The target was a putative toxin-antitoxin system antitoxin component (TIGR02293 family) from Spirosomataceae, possibly a single domain of that protein.

Target sequence: MKQPIVLTRLQNPLDLIELSRKGLSRAAVDLVAKKLSLSDREMARILNISERTFHRYTPDTQLDTSSTERLLKLMLLYQHGEEVFANLEDFKPWMRQSMRIFGDKSALDLLDTVTGFEWVDNVLSRIEFGTYS

Starting minibinder sequence: SEIEELAKEFFPDEEDQEKFLEAVKEVEEGDDEAEEKFEELAEGMSLAEFADLFNKLFKIVKEKGNEELAEKVAEIQAKILLKLIFGDEEEQ

The two are predicted to dock like this:
């Protein structure tokens, strides 16, 4: 079998929109950060939440629509990277490497912007599909 | 009760309502079996419905002053959502 059922559930834009509008909890952020090996500082930056505000949240604090969407997109980006690199542990270092294609920044450094998310994901697609079809 | 009304809102089947209510009590009592019950209930829901159910549950529990229970339930919700999204699951 190819893709997990979870990817199918989130490939429908309406499902992503509806989930973002309902919001995910601060606890979800902690579990994502642990799975992806990201610090609180990195997560706060990616979610566009000040570090001070982020540390005040309790586990049941509901993220707003924008922060939830960023969290979901982050999870999907890393899932895509896992597929391209065959496993998550090989993908993680790639996200942290300084690269000329990213203006001598890391892919991770770019994720505070929507453009950065799209750019990194496009690079992953290029690696995945290459010139062979 | 408010939690019973919530169960009726999300689960038309009385068996599912009872499972939800039992799972909430098990979290409150520190029983590890609650997560499995919530996972089974989530199989019949969209991700948005599942999040909505728990967001409303957090609100009810917090209004009653039980912040510890609200935090525990939020952690369980997050674990289940991550399994559904990053998933070790297949069509089981």
């Amino acid at each position: 079998m190819k893709q997990p059922i979870v990817l199918t559930r989130l490939q429908n834009p309406l499902d992503l929109i509806e989930l973002s509008r309902k919001g995910l909890s601060r606890a979800a952020v902690d579990l994502v950060a642990k799975k992806l090996s990201l610090s609180d500082r990195e997560m706060a930056r990616i979610l566009n939440i000040s570090e001070r505000t982020f540390h005040r949240y309790t586990p049941d604090t509901q993220l707003d629509t924008s922060s939830t969407e960023r969290l979901l997109k982050l999870m999907l980006l890393y899932q895509h990277g896992e597929e391209v690199f065959a496993n998550l542990e090989d993908f993680k270092p790639w996200m942290r490497q300084s690269m000329r294609i990213f203006g001598d920044k890391s892919a991770l450094d770019l994720l505070d912007t929507v453009t950065g998310f799209e750019w990194v994901d496009n690079v992953l697609s290029r690696i995945e599909f290459g010139t062979y079809s | 009760s408010e939690i019973e009304e919530l169960a009726k809102e999300f689960f038309p089947d009385e068996e599912d309502q009872e499972k939800f209510l039992e799972a909430v009590k098990e979290v409150e009592e520190g029983d590890d079996e609650a997560e499995e019950k919530f996972e089974e209930l989530a199989e019949g829901m969209s991700l948005a419905e599942f999040a909505d159910l728990f967001n409303k549950l957090f609100k009810i529990v917090k209004e009653k002053g039980n912040e510890e229970l609200a935090e525990k339930v939020a952690e369980i919700q997050a674990k289940i959502l991550l399994k559904l999204i990053f998933g070790d699951e297949e069509e089981q």

All structures and binding outcomes described here came from computational prediction, and none was measured.

The first variant changed binder methionine 45 to aspartate, in a loop where the methionine only grazed target Arg9. With aspartate swapped in, the binder was predicted to bind about as well as the starting design, which remained the working design. Asp45 made no lasting contact, and binder Leu82 lost its packing against target Val32. The methionine had probably contributed little.

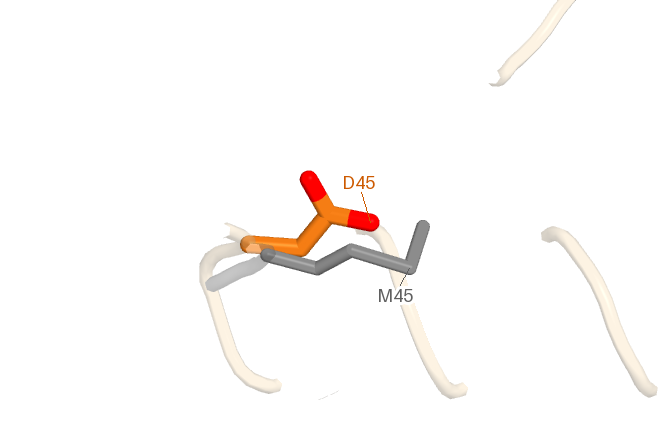
Methionine 45 to aspartate, with the old side chain in gray and the new in orange; target residues, blue in the close-ups, are too distant to appear here. Here and below, any dashes link polar atoms that lie close in one sampled model; a bond that most other predictions lack is treated as absent in the text.

Binder Glu75, in helix 5, lay at the fringe of target Ala27, Leu31 and Pro59. Changing glutamate 75 to aspartate likely made binding neither tighter nor looser, and the substitution was not kept. Asp75 brushed the same residues, while binder Glu89 came near the like-charged target Glu82. Shortening so peripheral a side chain, with its charge intact, apparently mattered little.

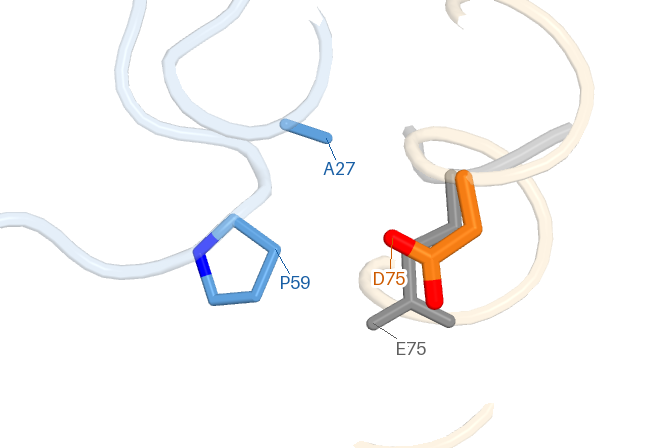
Glutamate 75 to aspartate, with target Ala27 and Pro59.

The next substitution was lysine 79 to arginine, where the helix 5 lysine packed against target Leu31. The model indicated improved binding, and this variant became the working design. Arg79 rested on the same leucine and gained no new partner. Its broad guanidinium group may have covered the hydrophobic side chain better, although the contacts alone did not explain the gain.

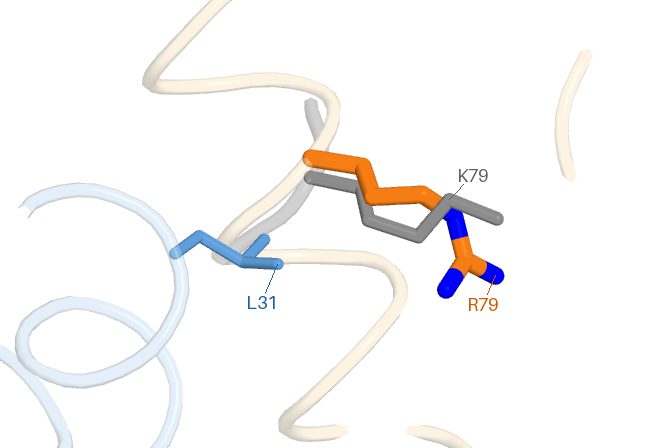
Lysine 79 to arginine, with target Leu31.

Binder Ala78 sat against Ala27, Ala28 and Leu31 on a target helix. Swapping alanine 78 to glutamate gave a much weaker predicted binder, and the alanine stayed. The complex could not be modelled with confidence. A methyl group lets two helices approach closely, so glutamate probably brought both excess bulk and a poorly solvated charge into this nonpolar spot.

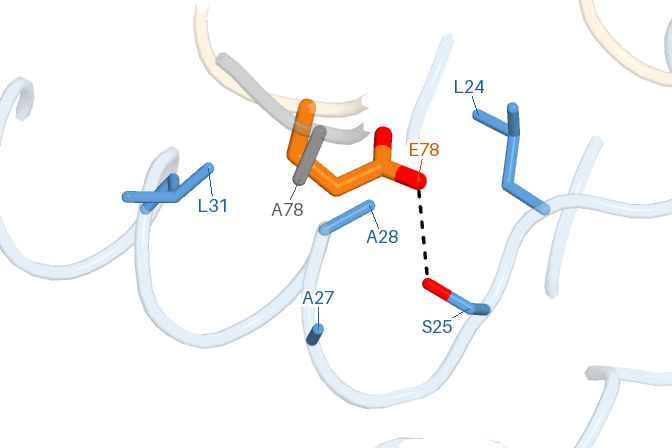
Alanine 78 to glutamate, with target Leu24, Ser25, Ala27, Ala28 and Leu31.

One variant combined asparagine 55 to alanine with arginine 79 to methionine. Asn55, in helix 4, hydrogen-bonded to the backbone of target Lys22 and Gly23 and packed on target Gln62, while Arg79 lay on Leu31. The pair likely loosened binding and was dropped. Ala55 and Met79 only skimmed Lys22 and Leu31, respectively, and the binder shifted, gaining contacts with target Lys22, Gln62 and Met75 but losing others with Arg9, Ala27 and Asp60. Losing the backbone hydrogen bonds was a plausible cause, though the two substitutions could not be separated.

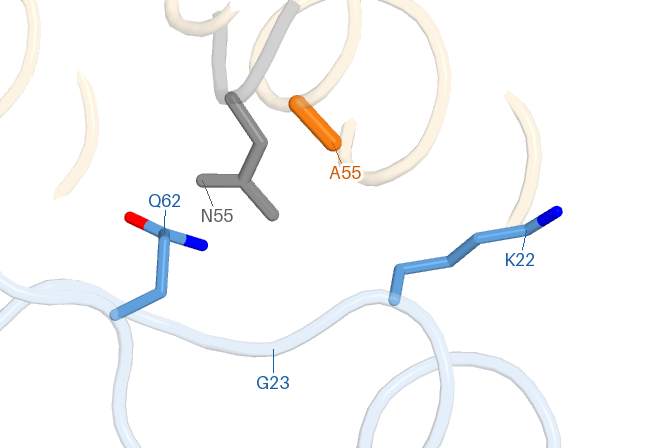
Asparagine 55 to alanine, with target Lys22, Gly23 and Gln62.

Binder Ala51, also in helix 4, made only faint contact with target Leu19, Lys22 and Gly23. For alanine 51 to arginine, the model reported severely impaired binding, so the working design was unchanged. No reliable placement of the binder emerged. The alanine's light contact need not have meant spare room: arginine was probably too long for the gap, and would have brought a positive charge near Lys22.

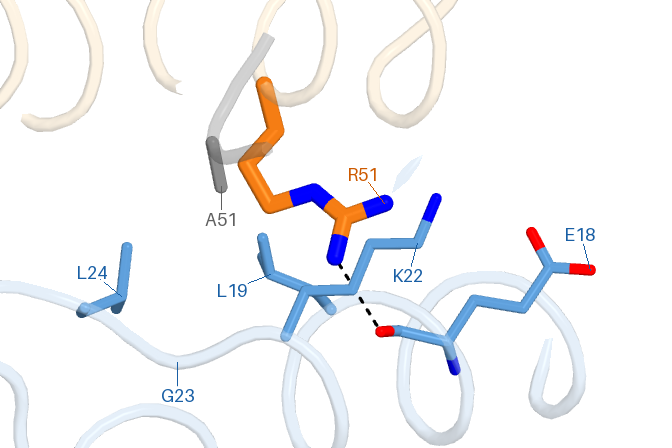
Alanine 51 to arginine, with target Glu18, Leu19, Lys22, Gly23 and Leu24.

Binder Lys62, further along helix 4, packed against Asp60 in a target loop and formed a salt bridge with it. With lysine 62 changed to asparagine, the binder ended up far weaker in the prediction, and the lysine was retained. Asn62 hardly reached Asp60, binder Glu71 and Ala74 moved away from that residue, and Ala78 left target Ala27. The short, neutral amide seemingly could not hold the loop as the lysine had.

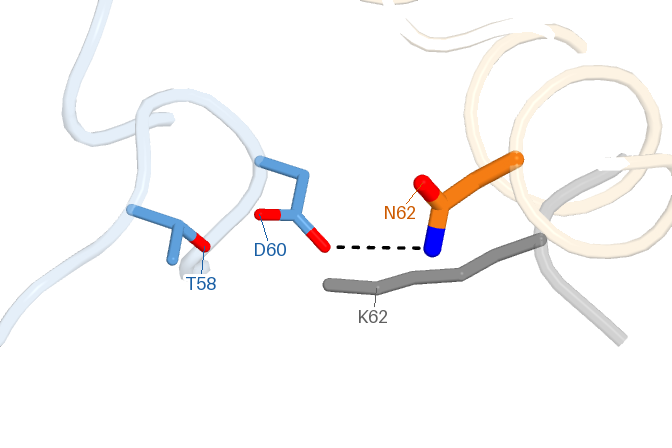
Lysine 62 to asparagine, with target Thr58 and Asp60.

Alanine 78 to lysine was paired with phenylalanine 86 to tryptophan. Ala78 faced target Ala27, Ala28 and Leu31, and Phe86 packed on target Lys35 and Met75. Together they likely made a much looser binder and were discarded. The model found no convincing bound arrangement. Given the glutamate result, another long, charged residue at position 78 was a reasonable suspect, but the tryptophan was never tested alone.

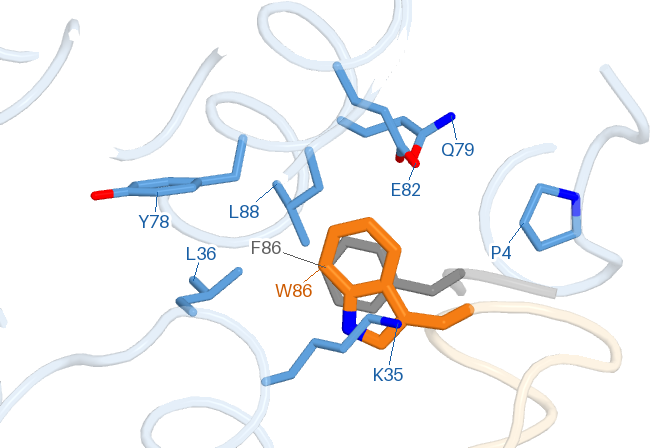
Phenylalanine 86 to tryptophan, with target Pro4, Lys35, Leu36, Tyr78, Gln79, Glu82 and Leu88.

Another variant changed lysine 62 to glutamine, replacing the salt-bridge partner of target Asp60. Modelled binding was greatly impaired, and the substitution was rejected. The glutamine did hydrogen-bond to Asp60, and binder Leu84 picked up target Val6, but Leu47 lost target Leu19 and Asn55 lost target Gln62. Since both neutral amides fared badly, even one able to reach the aspartate, the positive charge was probably what mattered.

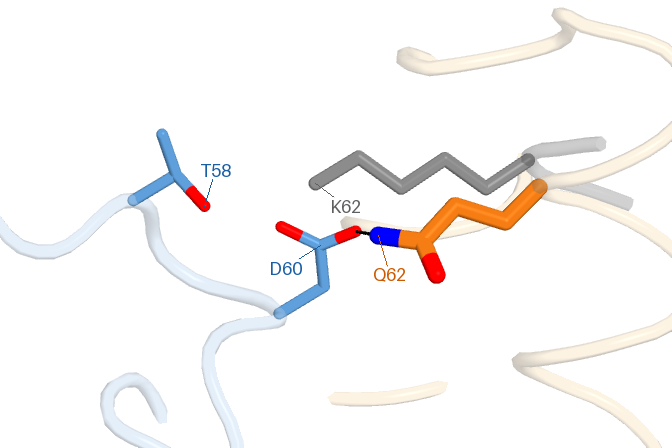
Lysine 62 to glutamine, with target Thr58 and Asp60.

Alanine 74 to serine and leucine 82 to tyrosine were introduced together in helix 5. Ala74 packed on target Asp60, and Leu82 on target Leu31 and Val32. The swap left a far weaker predicted binder and was not adopted. Ser74 still met Asp60, whereas Tyr82 touched Leu31 and Lys35 but not Val32, and binder Asn55 lost target Gln62. The large, polar-tipped ring may have fitted poorly between the helices, though the serine could have contributed.

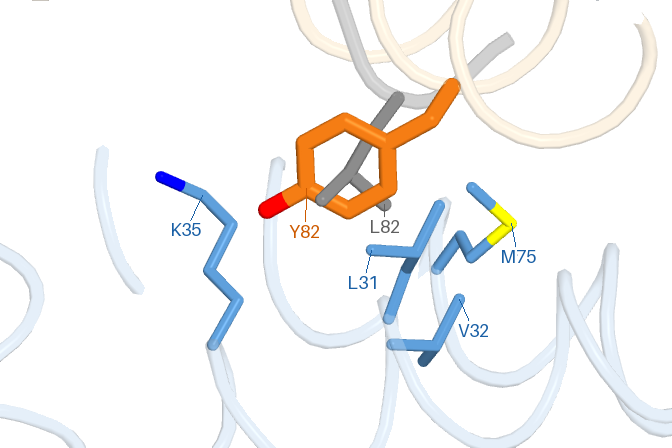
Leucine 82 to tyrosine, with target Leu31, Val32, Lys35 and Met75.

The following variant carried asparagine 55 to histidine and alanine 74 to tyrosine. Asn55 bonded to the target backbone at Lys22 and Gly23 and rested on Gln62, and Ala74 touched Asp60. Binding was likely looser than in the working design, which was kept. His55 hydrogen-bonded to Gly23 and Gln62 but no longer to Lys22, and Tyr74 added target Ser25. Binder Leu81 and Phe86 gained contacts, while Glu71 left target Pro59 and Ala78 left Ala27. Either larger side chain might have pushed that part of helix 5 away.

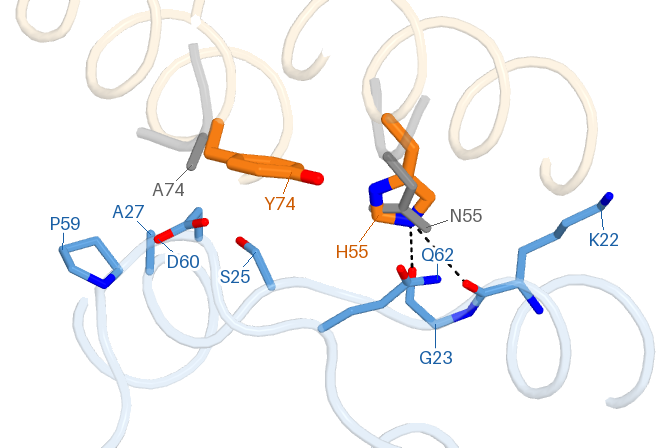
Asparagine 55 to histidine and alanine 74 to tyrosine, with target Lys22, Gly23, Ser25, Ala27, Pro59, Asp60 and Gln62.

Alanine 48 to proline came with glutamate 71 to aspartate. Ala48, in helix 4, packed on target Glu18, and Glu71, in helix 5, packed on target Pro59 near the like-charged Asp60. The model showed impaired binding, and neither was carried forward. Pro48 added target Asp15, and Asp71 kept the same neighbors, so the contacts offered no clear explanation. Proline may have strained its helix, or the shorter aspartate may have covered Pro59 less well.

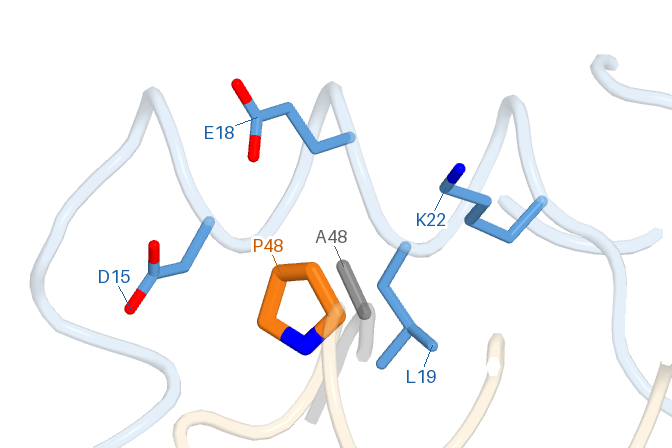
Alanine 48 to proline, with target Asp15, Glu18, Leu19 and Lys22.

Alanine 48 to lysine was combined with leucine 82 to phenylalanine, at positions that packed on target Glu18 and on target Leu31 and Val32, respectively. With both swapped in, predicted binding was much weaker, and the variant was set aside. Yet Lys48 formed a salt bridge with Glu18, and Phe82 extended its contacts to Lys35 and Met75. More contact did not mean a better fit. As with tyrosine, a ring at position 82 may have been too bulky, although neither substitution was isolated.

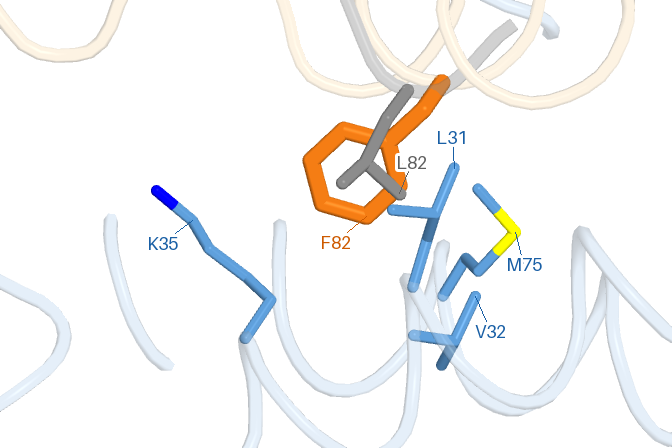
Leucine 82 to phenylalanine, with target Leu31, Val32, Lys35 and Met75.

Binder Ala42, in helix 3, lay just within reach of target Arg9. Alanine 42 to aspartate likely loosened binding and was not retained. Despite its opposite charge, Asp42 formed no salt bridge with the arginine, while binder Leu81 and Phe86 gained packing on target Met75, Leu36 and Tyr78. These contacts did not account for the loss; aspartate's low helix propensity was one possible cause.

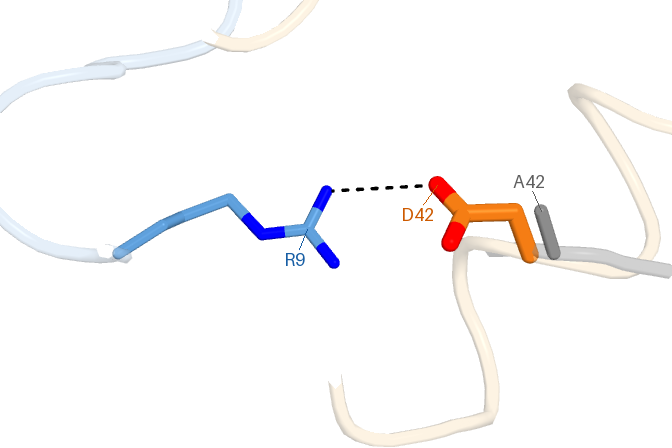
Alanine 42 to aspartate, with target Arg9.

Leucine 82 to valine was tested alone, replacing the side chain that packed on target Leu31 and Val32. The model pointed to improved binding, and the valine joined Arg79 in the working design. Val82 kept Leu31 and traded Val32 for Met75. A compact hydrophobic residue probably let helix 5 settle more comfortably on this patch, consistent with the poor showing of both variants with an aromatic ring here.

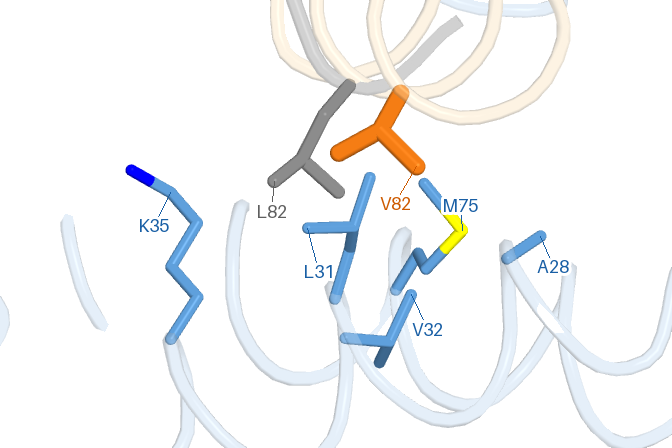
Leucine 82 to valine, with target Ala28, Leu31, Val32, Lys35 and Met75.

Binder Leu84, in helix 5, brushed target Leu7, Thr8 and Arg9. Swapping leucine 84 to phenylalanine left predicted binding about the same, and the leucine stayed. Phe84 only grazed Thr8 and Arg9. This edge position apparently had room for a ring but little for it to pack against.

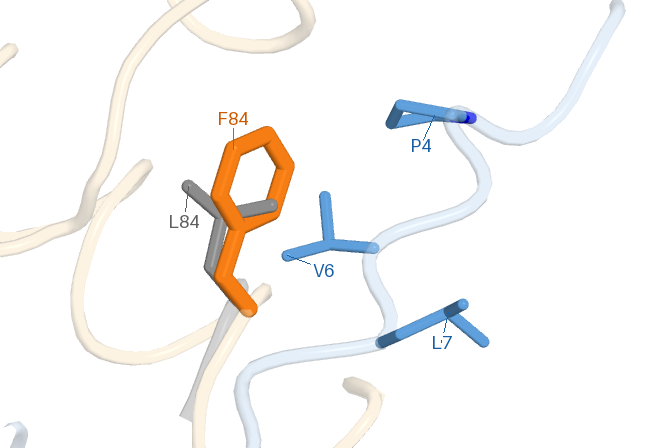
Leucine 84 to phenylalanine, with target Pro4, Val6 and Leu7.

Glutamate 71 to isoleucine replaced the acidic residue that packed on target Pro59 close to Asp60. It likely made the binder looser and was dropped. Ile71 kept Pro59 and removed the like-charge pairing, but binder Asn55 lost its hydrogen bond to Gly23 and its contact with target Gln62, and Ala70 left Asp60. The branched side chain may have disturbed the fit against the loop, outweighing any relief of repulsion.

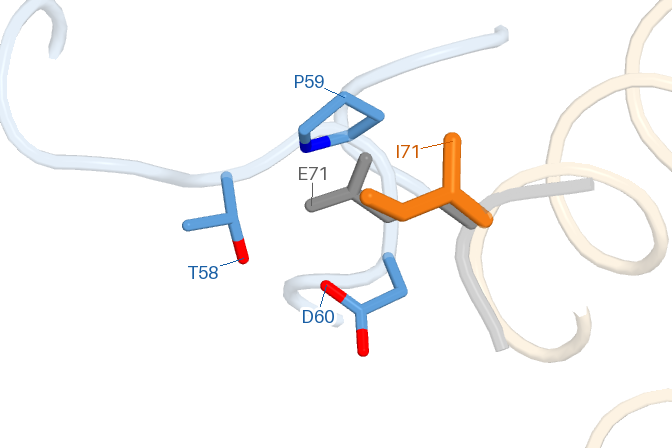
Glutamate 71 to isoleucine, with target Thr58, Pro59 and Asp60.

Binder Gln77, in helix 5, lightly touched target Ser25. For glutamine 77 to histidine, the model gave impaired binding, and the glutamine was kept. His77 grazed target Leu24 instead, and binder Ala78 gained contact with Leu31 while Val82 lost Met75. The stiffer ring may have nudged the helix without adding useful packing of its own.

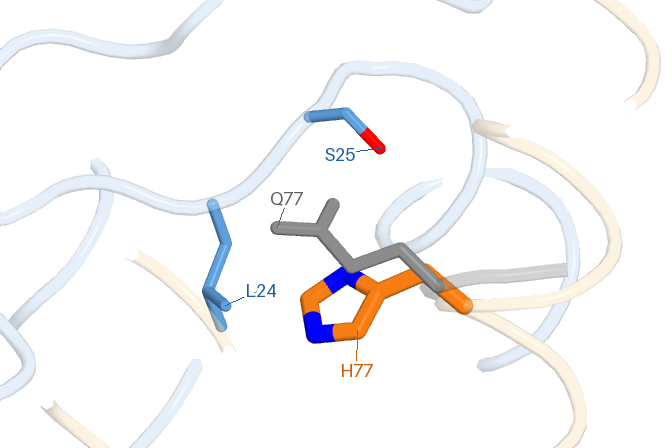
Glutamine 77 to histidine, with target Leu24 and Ser25.

Glutamine 17 to arginine was paired with phenylalanine 58 to valine. Gln17, in helix 2, had no persistent target contact, and Phe58, in helix 4, packed on target Asp60. With both swapped in, the binder was predicted to be stronger and became the working design. Arg17 remained off the interface, and Val58 scarcely touched Asp60. Removing a bulky ring beside the aspartate may have helped, as may added positive charge on an acidic binder, but neither substitution could be credited alone.

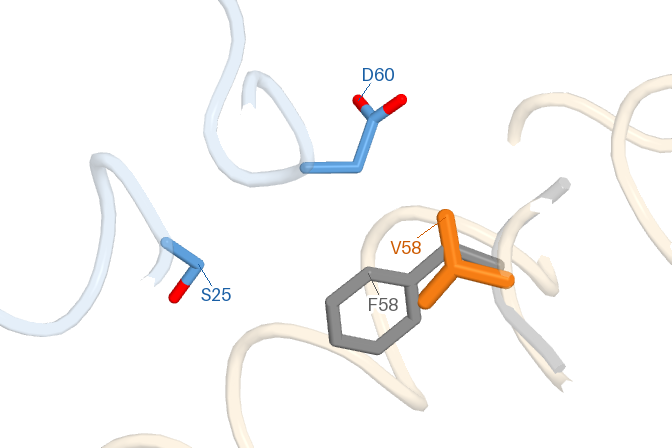
Phenylalanine 58 to valine, with target Ser25 and Asp60.

That variant was the best overall, carrying glutamine 17 to arginine, phenylalanine 58 to valine, lysine 79 to arginine and leucine 82 to valine. It was predicted to bind far better than the starting design, with a confidently modelled interface.

Final sequence: SEIEELAKEFFPDEEDREKFLEAVKEVEEGDDEAEEKFEELAEGMSLAEFADLFNKLVKIVKEKGNEELAEKVAEIQARILVKLIFGDEEEQ

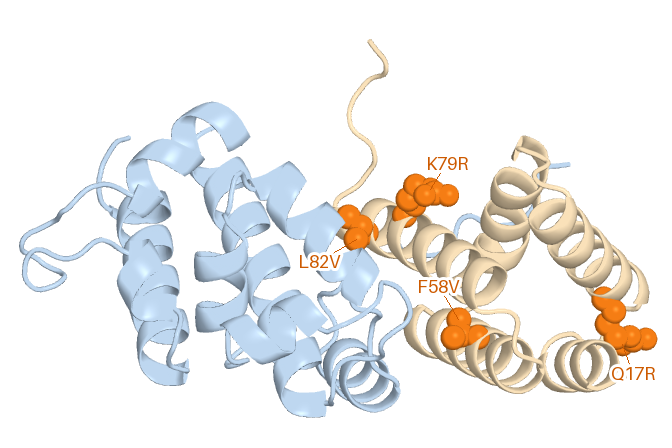
The final complex, with the target in pale blue, the binder in pale orange and the side chains that differ from the start as orange spheres.

The predictions favored an interface carried by binder helices 4 and 5. On helix 4, they strongly preferred a positive lysine at position 62, paired with target Asp60, over neutral amides. They also supported Asn55 for bonding to the backbone of target Lys22 and Gly23, though it was only replaced in combinations. Binder Asp52 formed a salt bridge with Lys22, and Leu47 packed on target Leu10 and Leu19, but neither was varied.

On helix 5, the predictions favored a small alanine at 78 against target Ala27 and Ala28, arginine at 79 over Leu31, and a compact valine at 82 among Ala28, Leu31 and Met75. Hydrophobic Leu81, Ile85 and Phe86 extended this surface over target Leu10, Leu24, Val32, Leu36 and Met75. Glutamate remained the preferred residue at 71 despite the nearby Asp60.

The clearest things to avoid were long, charged side chains at binder positions 51 and 78 and loss of the charge at 62, followed, less certainly, by aromatic rings at 82. Aspartate at 42 and histidine at 77 were also disfavored, while the substitutions at peripheral positions 45, 75 and 84 made little difference. Overall, the predictions favored close helix packing with a few well-placed polar anchors over larger side chains that simply touched more of the target.